# A nanobody against a DUF6894 domain-containing protein from Microvirga

The nanobody covered a surface of the Microvirga DUF6894 domain-containing protein made up of a helical face and the strands and loops beside it, where hydrophobic side chains lay among charged, mostly acidic ones.

Target sequence: MPRFYFDVRDGAKFMPDDAGVELDSLEAAQRVAAEAAAEAAAKIGQDCLLQDDAQDVRVEVRNEHRQRVLTVTVSLEIHRVEPPPCA

Starting nanobody (VHH): EVQLQASGGGLVQAGGSLRLSCAASGSISSLYIMAWYRQSPGKERELVAKSFYGTTNYADSVKGRFTISNDAAKNTVDLQMNSLKPEDTAVYYCNADNPFLSMLGDPDGNVWGQGTQVTVSS

Predicted starting complex, target first:
Amino acid sequence: MPRFYFDVRDGAKFMPDDAGVELDSLEAAQRVAAEAAAEAAAKIGQDCLLQDDAQDVRVEVRNEHRQRVLTVTVSLEIHRVEPPPCA
Amino acid sequence: EVQLQASGGGLVQAGGSLRLSCAASGSISSLYIMAWYRQSPGKERELVAKSFYGTTNYADSVKGRFTISNDAAKNTVDLQMNSLKPEDTAVYYCNADNPFLSMLGDPDGNVWGQGTQVTVSS
């Protein structure tokens, strides 16, 4: 069963996956990467600091030969808007 | 917040069976590696079984006798233990590990349940 490695990049922070996980296929690795990126982005949104206006979360998938085969990026942006004028 | 509650332990004769259950509270996604560990007095905690994305792995000492399974309707991860031996006597702990949340420093990234005692008499 092939092994895939899921490195996480969160802004300037890079967190390499040295262990990896065994998955049946690249399609399964893509689903894991997409879910991981979405979950990480959702958690950042729950913990969002008022001073952090933009965050990218990227999951970079490497195959068992340590070659990058796909990347999933989720971006969170917070834009504060002024209240609408009174009618 | 994720919390785990293990149950189902007890006293059983050698050759008997027990089913342990790990109930999760909070959100457990499919990205969690669900696992059972055990610890005998004076020994280090050891992995018994784990499940991730349809793949299961077992310690050599329990292969063929123990089965890990998920029940999404009950939000539980169970360990069916058959053909129990006295050497299986230990405190059993369930664990939920989401390495992606752990990389983000999230305390829900690695969660342990309270132990449940399994005692196998000869």
């Amino acid at each position: 069963m092939p092994r895939f490695y899921f490195d996480v990049r969160d802004g300037a922070k890079f967190m390499p996956d040295d262990a990896g996980v065994e998955l049946d296929s690249l399609e399964a690795a893509q689903r894991v990467a997409a879910e991981a990126a979405a979950e990480a982005a959702a958690k950042i949104g729950q913990d969002c600091l008022l001073q952090d206006d933009a965050q990218d979360v990227r999951v970079e998938v490497r195959n068992e030969h340590r070659q990058r085969v796909l990347t999933v990026t989720v971006s969170l942006e917070i834009h504060r808007v002024e209240p609408p004028p009174c009618a | 917040e994720v919390q785990l509650q293990a149950s189902g332990g007890g006293l059983v004769q050698a050759g008997g069976s027990l089913r342990l259950s790990c109930a999760a509270s909070g959100s457990i996604s499919s990205l969690y590696i669900m696992a059972w560990y055990r610890q005998s007095p004076g020994k280090e905690r050891e992995l018994v079984a784990k499940s991730f994305y349809g793949t299961t792995n077992y310690a050599d000492s329990v292969k063929g006798r123990f089965t890990i399974s998920n029940d999404a309707a009950k939000n539980t991860v169970d360990l069916q233990m058959n053909s129990l031996k006295p050497e299986d006597t230990a405190v059993y702990y369930c664990n939920a590990d989401n390495p992606f949340l752990s990389m983000l420093g999230d305390p829900d990234g690695n969660v342990w349940g309270q132990g449940t005692q399994v005692t196998v008499s000869s």

All structures and outcomes here came from computational prediction, and none was measured experimentally. Residues are numbered sequentially along each chain, not by an antibody scheme. Each step made one mutation in the running best, initially the starting nanobody, and was compared with it.

## Asp106Pro

Binder Asp106, in CDR3, lay against target Lys43 and formed a salt bridge with it. Proline was predicted to be tolerated, and the running best stayed as it was. Pro106 only grazed Lys43, while binder Leu104 gained contact with target Ile44. The salt bridge therefore seemed dispensable.

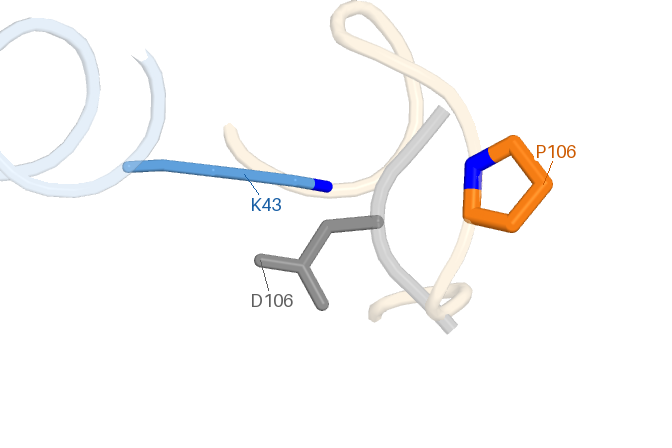
Asp106Pro beside target Lys43, with the old side chain gray, the new one orange and target residues blue, as in the other close-ups. These views use one predicted model apiece and draw its polar contacts as dashes; the description keeps to bonds found in a majority of the models.

## Leu101Arg

In CDR3, binder Leu101 rested on target Glu39 and Lys43. With arginine the design ranked about the same and was not kept. Arg101 formed a salt bridge with Glu39, but the one between binder Asp106 and Lys43 disappeared, so gain and loss may have cancelled.

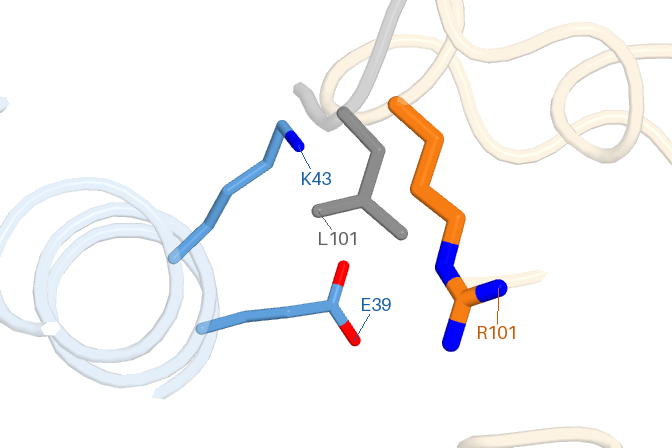
Leu101Arg with target Glu39 and Lys43.

## Asp106Arg

This step reversed the charge of binder Asp106, the partner of target Lys43. The modelled interaction was essentially unchanged, and the mutation was dropped. Arg106 lay against the like-charged Lys43 but paired with target Asp47, while binder Asp108 took over the bridge to Lys43. The new pairings plausibly offset the repulsion.

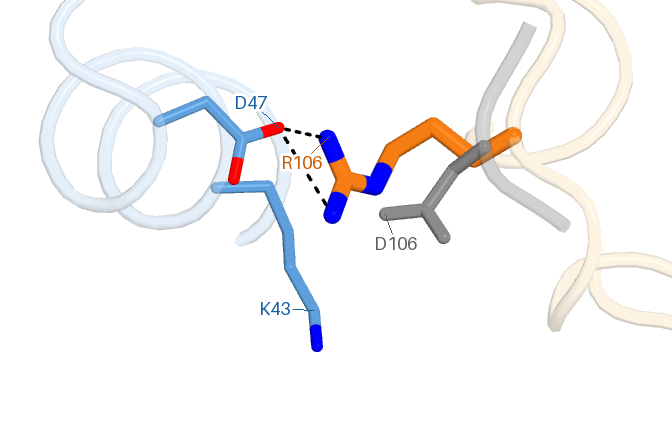
Arg106 in place of aspartate, near target Lys43 and Asp47.

## Leu31Ser

Binder Leu31, in CDR1, sat against Glu35, Ala36 and Glu39 of the target helix. The serine variant was a poorer predicted binder and was discarded. Its placement on the target was too uncertain to read contacts from. A small polar side chain probably could not replace leucine's cover over the alanine and the glutamates' carbon chains.

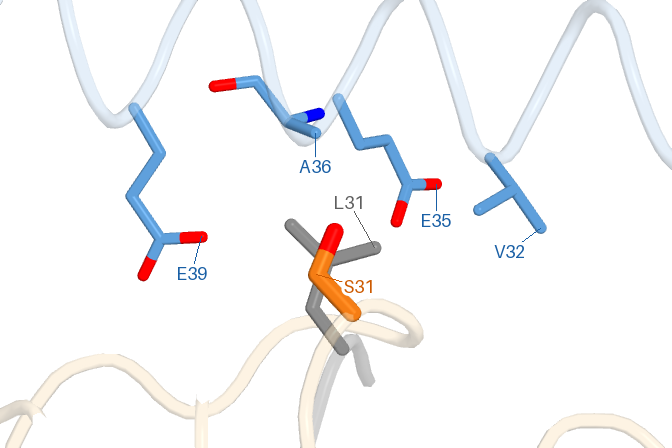
Leu31Ser with target Val32, Glu35, Ala36 and Glu39.

## Phe52Val

The ring of binder Phe52, in CDR2, touched target Val21 and Leu23. Valine left the predicted interface about as good as before and was not adopted. Val52 hardly reached Val21, but binder Tyr53 picked up that contact while losing its hydrogen bond to target Glu35. The neighboring ring may have covered for the missing one.

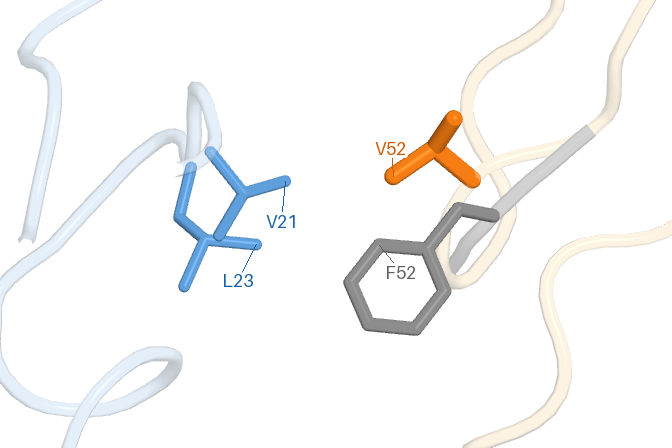
Phe52Val beside target Val21 and Leu23.

## Phe52Trp

Here binder Phe52, over target Val21 and Leu23, received a larger ring. Tryptophan was predicted to be tolerated, leaving the running best unchanged. Trp52 kept Val21 and exchanged Leu23 for target Val32. This position apparently accepted hydrophobic side chains of quite different sizes.

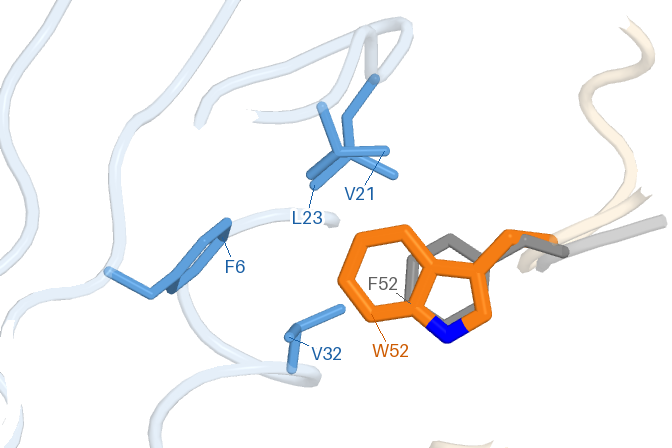
Phe52Trp among target Phe6, Val21, Leu23 and Val32.

## Ser29Lys

Binder Ser29, in CDR1, made a hydrogen bond to target Glu39. The lysine variant ranked level with the running best and was set aside. Despite its complementary charge, Lys29 found no lasting partner, although binder Tyr53 gained packing against target Glu35. The serine's hydrogen bond did not appear essential.

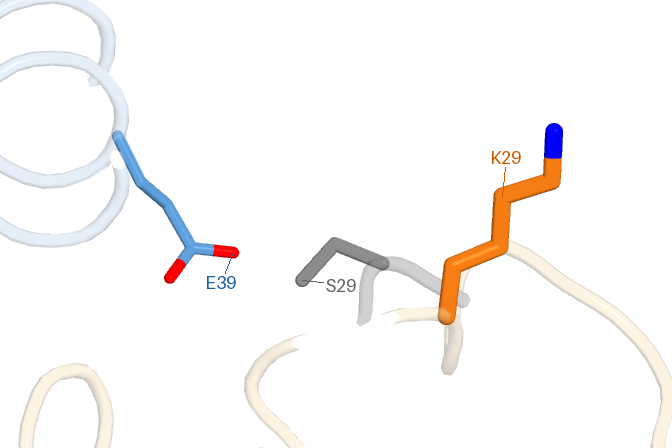
Ser29Lys near target Glu39.

## Phe100Tyr

Binder Phe100, in CDR3, nestled among target Phe6, Val32 and Ala36. Adding a hydroxyl to its ring was predicted to be damaging, so phenylalanine stayed. The variant gave no reliable binding arrangement. A likely reason is that this hydrophobic site lacked room, or a polar partner, for the hydroxyl.

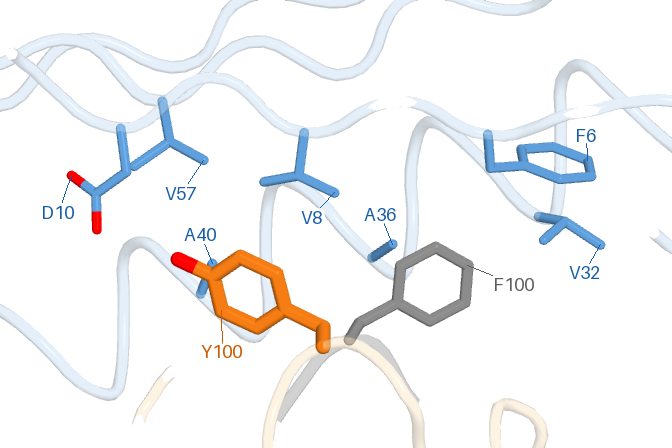
Phe100Tyr with target Phe6, Val8, Asp10, Val32, Ala36, Ala40 and Val57.

## Ser29Arg

Arginine replaced binder Ser29, the hydrogen-bond partner of target Glu39. The modelled interaction became neither stronger nor weaker, and serine remained. Arg29 did lie along Glu39 and form a salt bridge with it. The cost of shedding water and fixing a flexible side chain may have consumed the benefit.

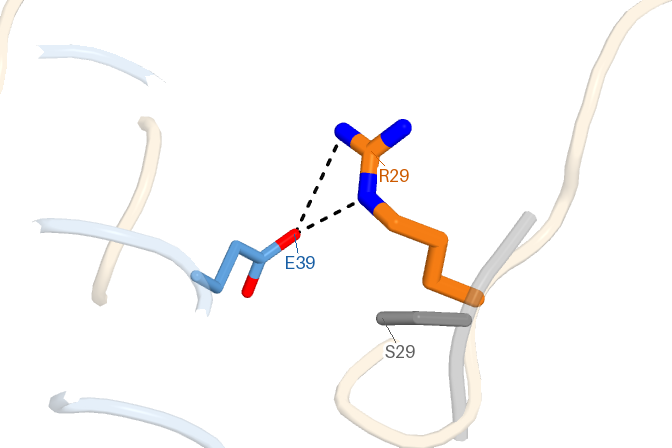
Ser29Arg alongside target Glu39.

## Pro99Met

Binder Pro99, in CDR3, had no persistent contact with the target. With methionine the modelled interface improved greatly, and this design became the running best. Met99 reached target Asp17, and binder Phe100 now also touched target Val8. The longer side chain probably filled unused space, and removing proline's backbone constraint may have let Phe100 settle better.

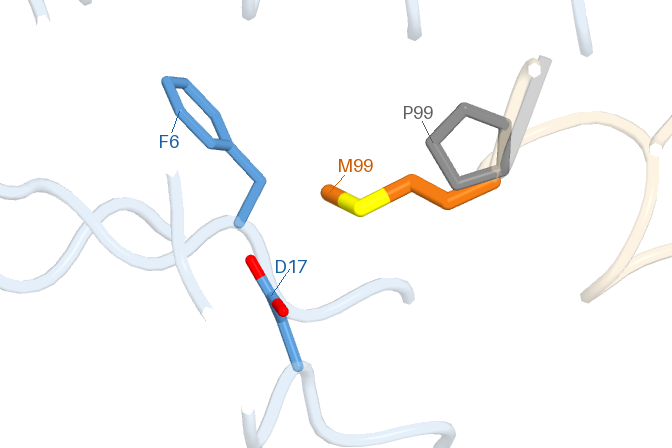
Pro99Met with target Phe6 and Asp17.

## Leu104Ile

In the new running best, binder Leu104 of CDR3 rested on target Ala40. Its isomer isoleucine ranked lower and was rejected. Ile104 touched target Lys43 and Ile44 as well as Ala40, so the contacts did not explain the decline. Branching closer to the backbone may have suited the loop less well.

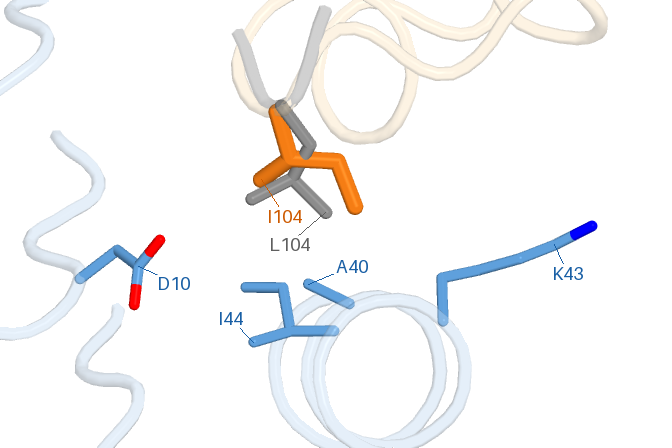
Leu104Ile among target Asp10, Ala40, Lys43 and Ile44.

## Leu31Pro

Binder Leu31 now spanned target Val32, Glu35, Ala36 and Glu39. Proline made the modelled interaction much weaker, and leucine was retained. Pro31 reached only Glu35 and Ala36, and new contacts from binder Tyr53 to target Glu35 and binder Thr55 to target Glu22 did not compensate. Like serine, proline was probably too short to cover the helix, and it may also have strained CDR1.

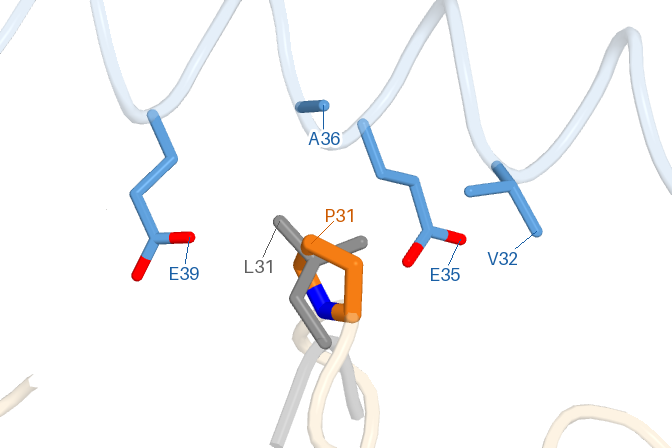
Leu31Pro against target Val32, Glu35, Ala36 and Glu39.

## Leu101Trp

Binder Leu101, still against target Glu39 and Lys43, became tryptophan. The modelled interface deteriorated, and the mutation was not kept. Trp101 preserved both contacts and hydrogen-bonded to Glu39, while binder Ser30 bonded to target Glu35 and binder Leu104 reached target Met15. These gains left the result unexplained, though a rigid, bulky ring may have fitted less easily than leucine or flexible arginine.

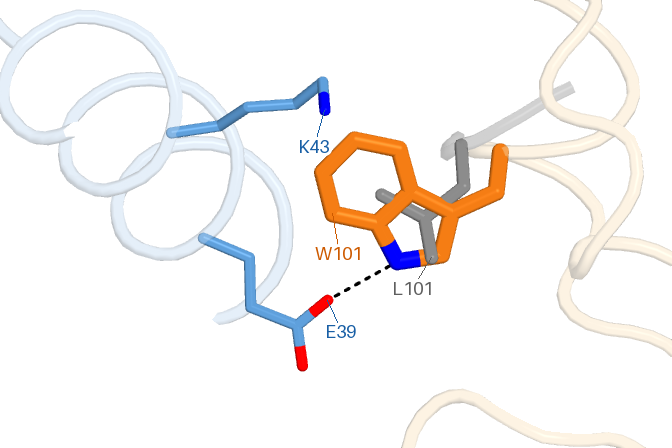
Leu101Trp beside target Glu39 and Lys43.

## Ser29Asn

Binder Ser29, still hydrogen-bonded to target Glu39, was changed to asparagine. This was predicted to be advantageous and joined Met99 in the running best. Asn29 bonded to the same glutamate, so the contacts alone did not account for the gain. Its short amide may have offered better geometry without the flexibility of lysine or arginine, although those were tried before Pro99Met.

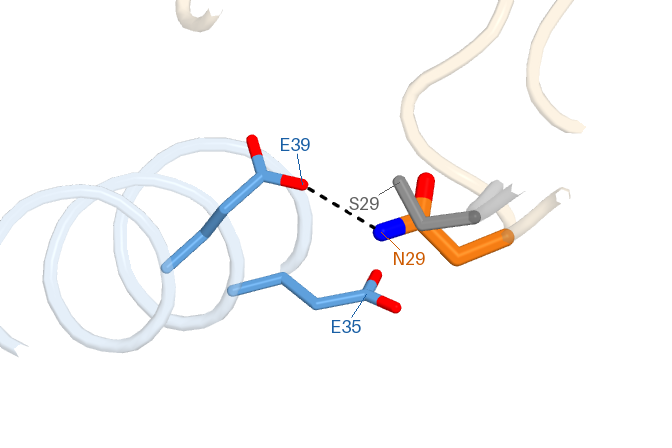
Ser29Asn near target Glu35 and Glu39.

## Asp97Phe

Binder Asp97, in CDR3, made no sustained contact with the target. Phenylalanine ranked about the same and was not carried forward. Phe97 did not engage the target either, which probably explained why so large a chemical change mattered so little.

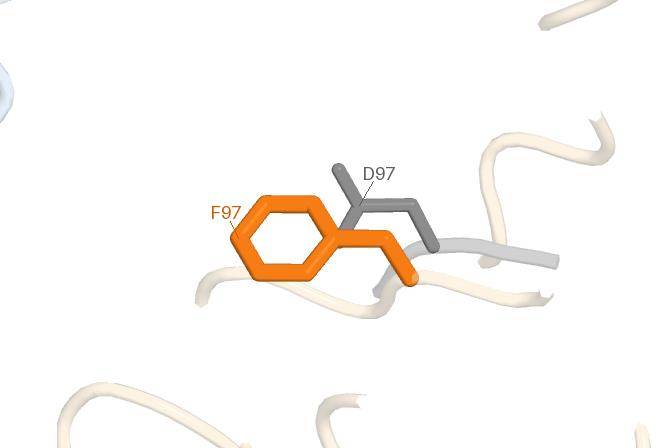
Asp97Phe, with no target residue close enough to be drawn.

## Thr55Val

Binder Thr55, in CDR2, touched target Met1. The valine variant was a better predicted binder and became the running best. Val55 kept Met1 and added target Glu22 and Leu23. Replacing a hydroxyl with a methyl preserved the shape and probably suited the nonpolar surface of these loop residues.

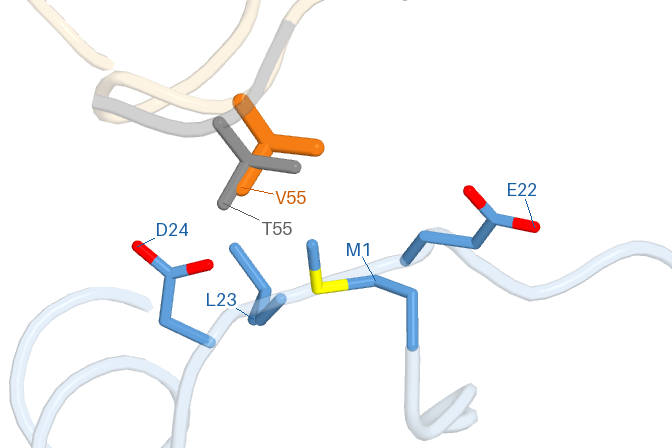
Thr55Val with target Met1, Glu22, Leu23 and Asp24.

## Tyr53Lys

Binder Tyr53, in CDR2, lay against target Leu23, Arg31 and Val32 and hydrogen-bonded to Glu35. Lysine was predicted to be severely damaging and was discarded. Lys53 kept Leu23 and Val32 and formed a salt bridge with Glu35, but lost Arg31. The charge pair apparently could not replace the broad ring, and a positive charge near Arg31 may have added a penalty.

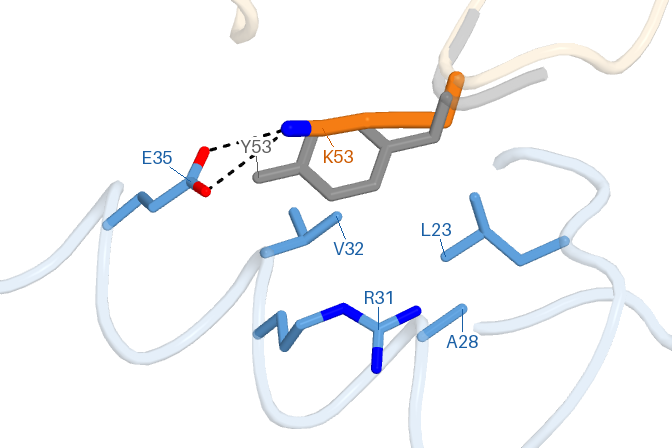
Tyr53Lys among target Leu23, Ala28, Arg31, Val32 and Glu35.

## The final design

The best design overall carried Ser29Asn, Thr55Val and Pro99Met. It ranked far higher than the starting nanobody, and its interface was predicted with confidence.

Final nanobody: EVQLQASGGGLVQAGGSLRLSCAASGSINSLYIMAWYRQSPGKERELVAKSFYGVTNYADSVKGRFTISNDAAKNTVDLQMNSLKPEDTAVYYCNADNMFLSMLGDPDGNVWGQGTQVTVSS

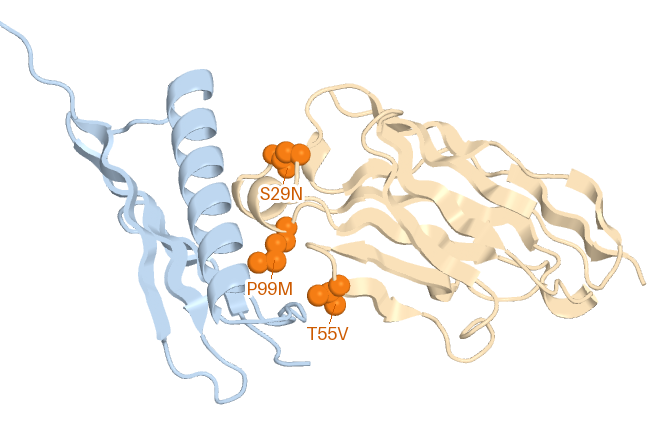
The whole final complex, with the target pale blue, the binder pale orange and side chains that differ from the start as orange spheres.

## What this target wants from a binder

The predictions favored well-fitted hydrophobic cover. Binder Phe100 sat among target Phe6, Val8, Val32 and Ala36, and Met99, the source of the largest gain, lay beside it on Phe6 and Asp17. Binder Leu31 and Leu104 covered the helix around Ala36 and Ala40. In CDR2, the predictions favored aromatic Tyr53 across target Leu23, Arg31 and Val32, and small, nonpolar Val55 against Met1, Glu22 and Leu23.

Among polar contacts, neutral Asn29 was favored opposite target Glu39. Binder Asn98 also bonded to Glu39, Asn57 bonded to target Glu22, and Met103 covered target Val8, Met15 and Asp17, but none of these was varied. Binder positions 52, 97 and 106 accepted the substitutions tried.

The predictions argued against shortening binder Leu31, adding a hydroxyl to Phe100, replacing Tyr53 with lysine, or placing tryptophan at 101 or isoleucine at 104. Although the surface was acidic, no added positive charge improved predicted binding, even when it formed a salt bridge.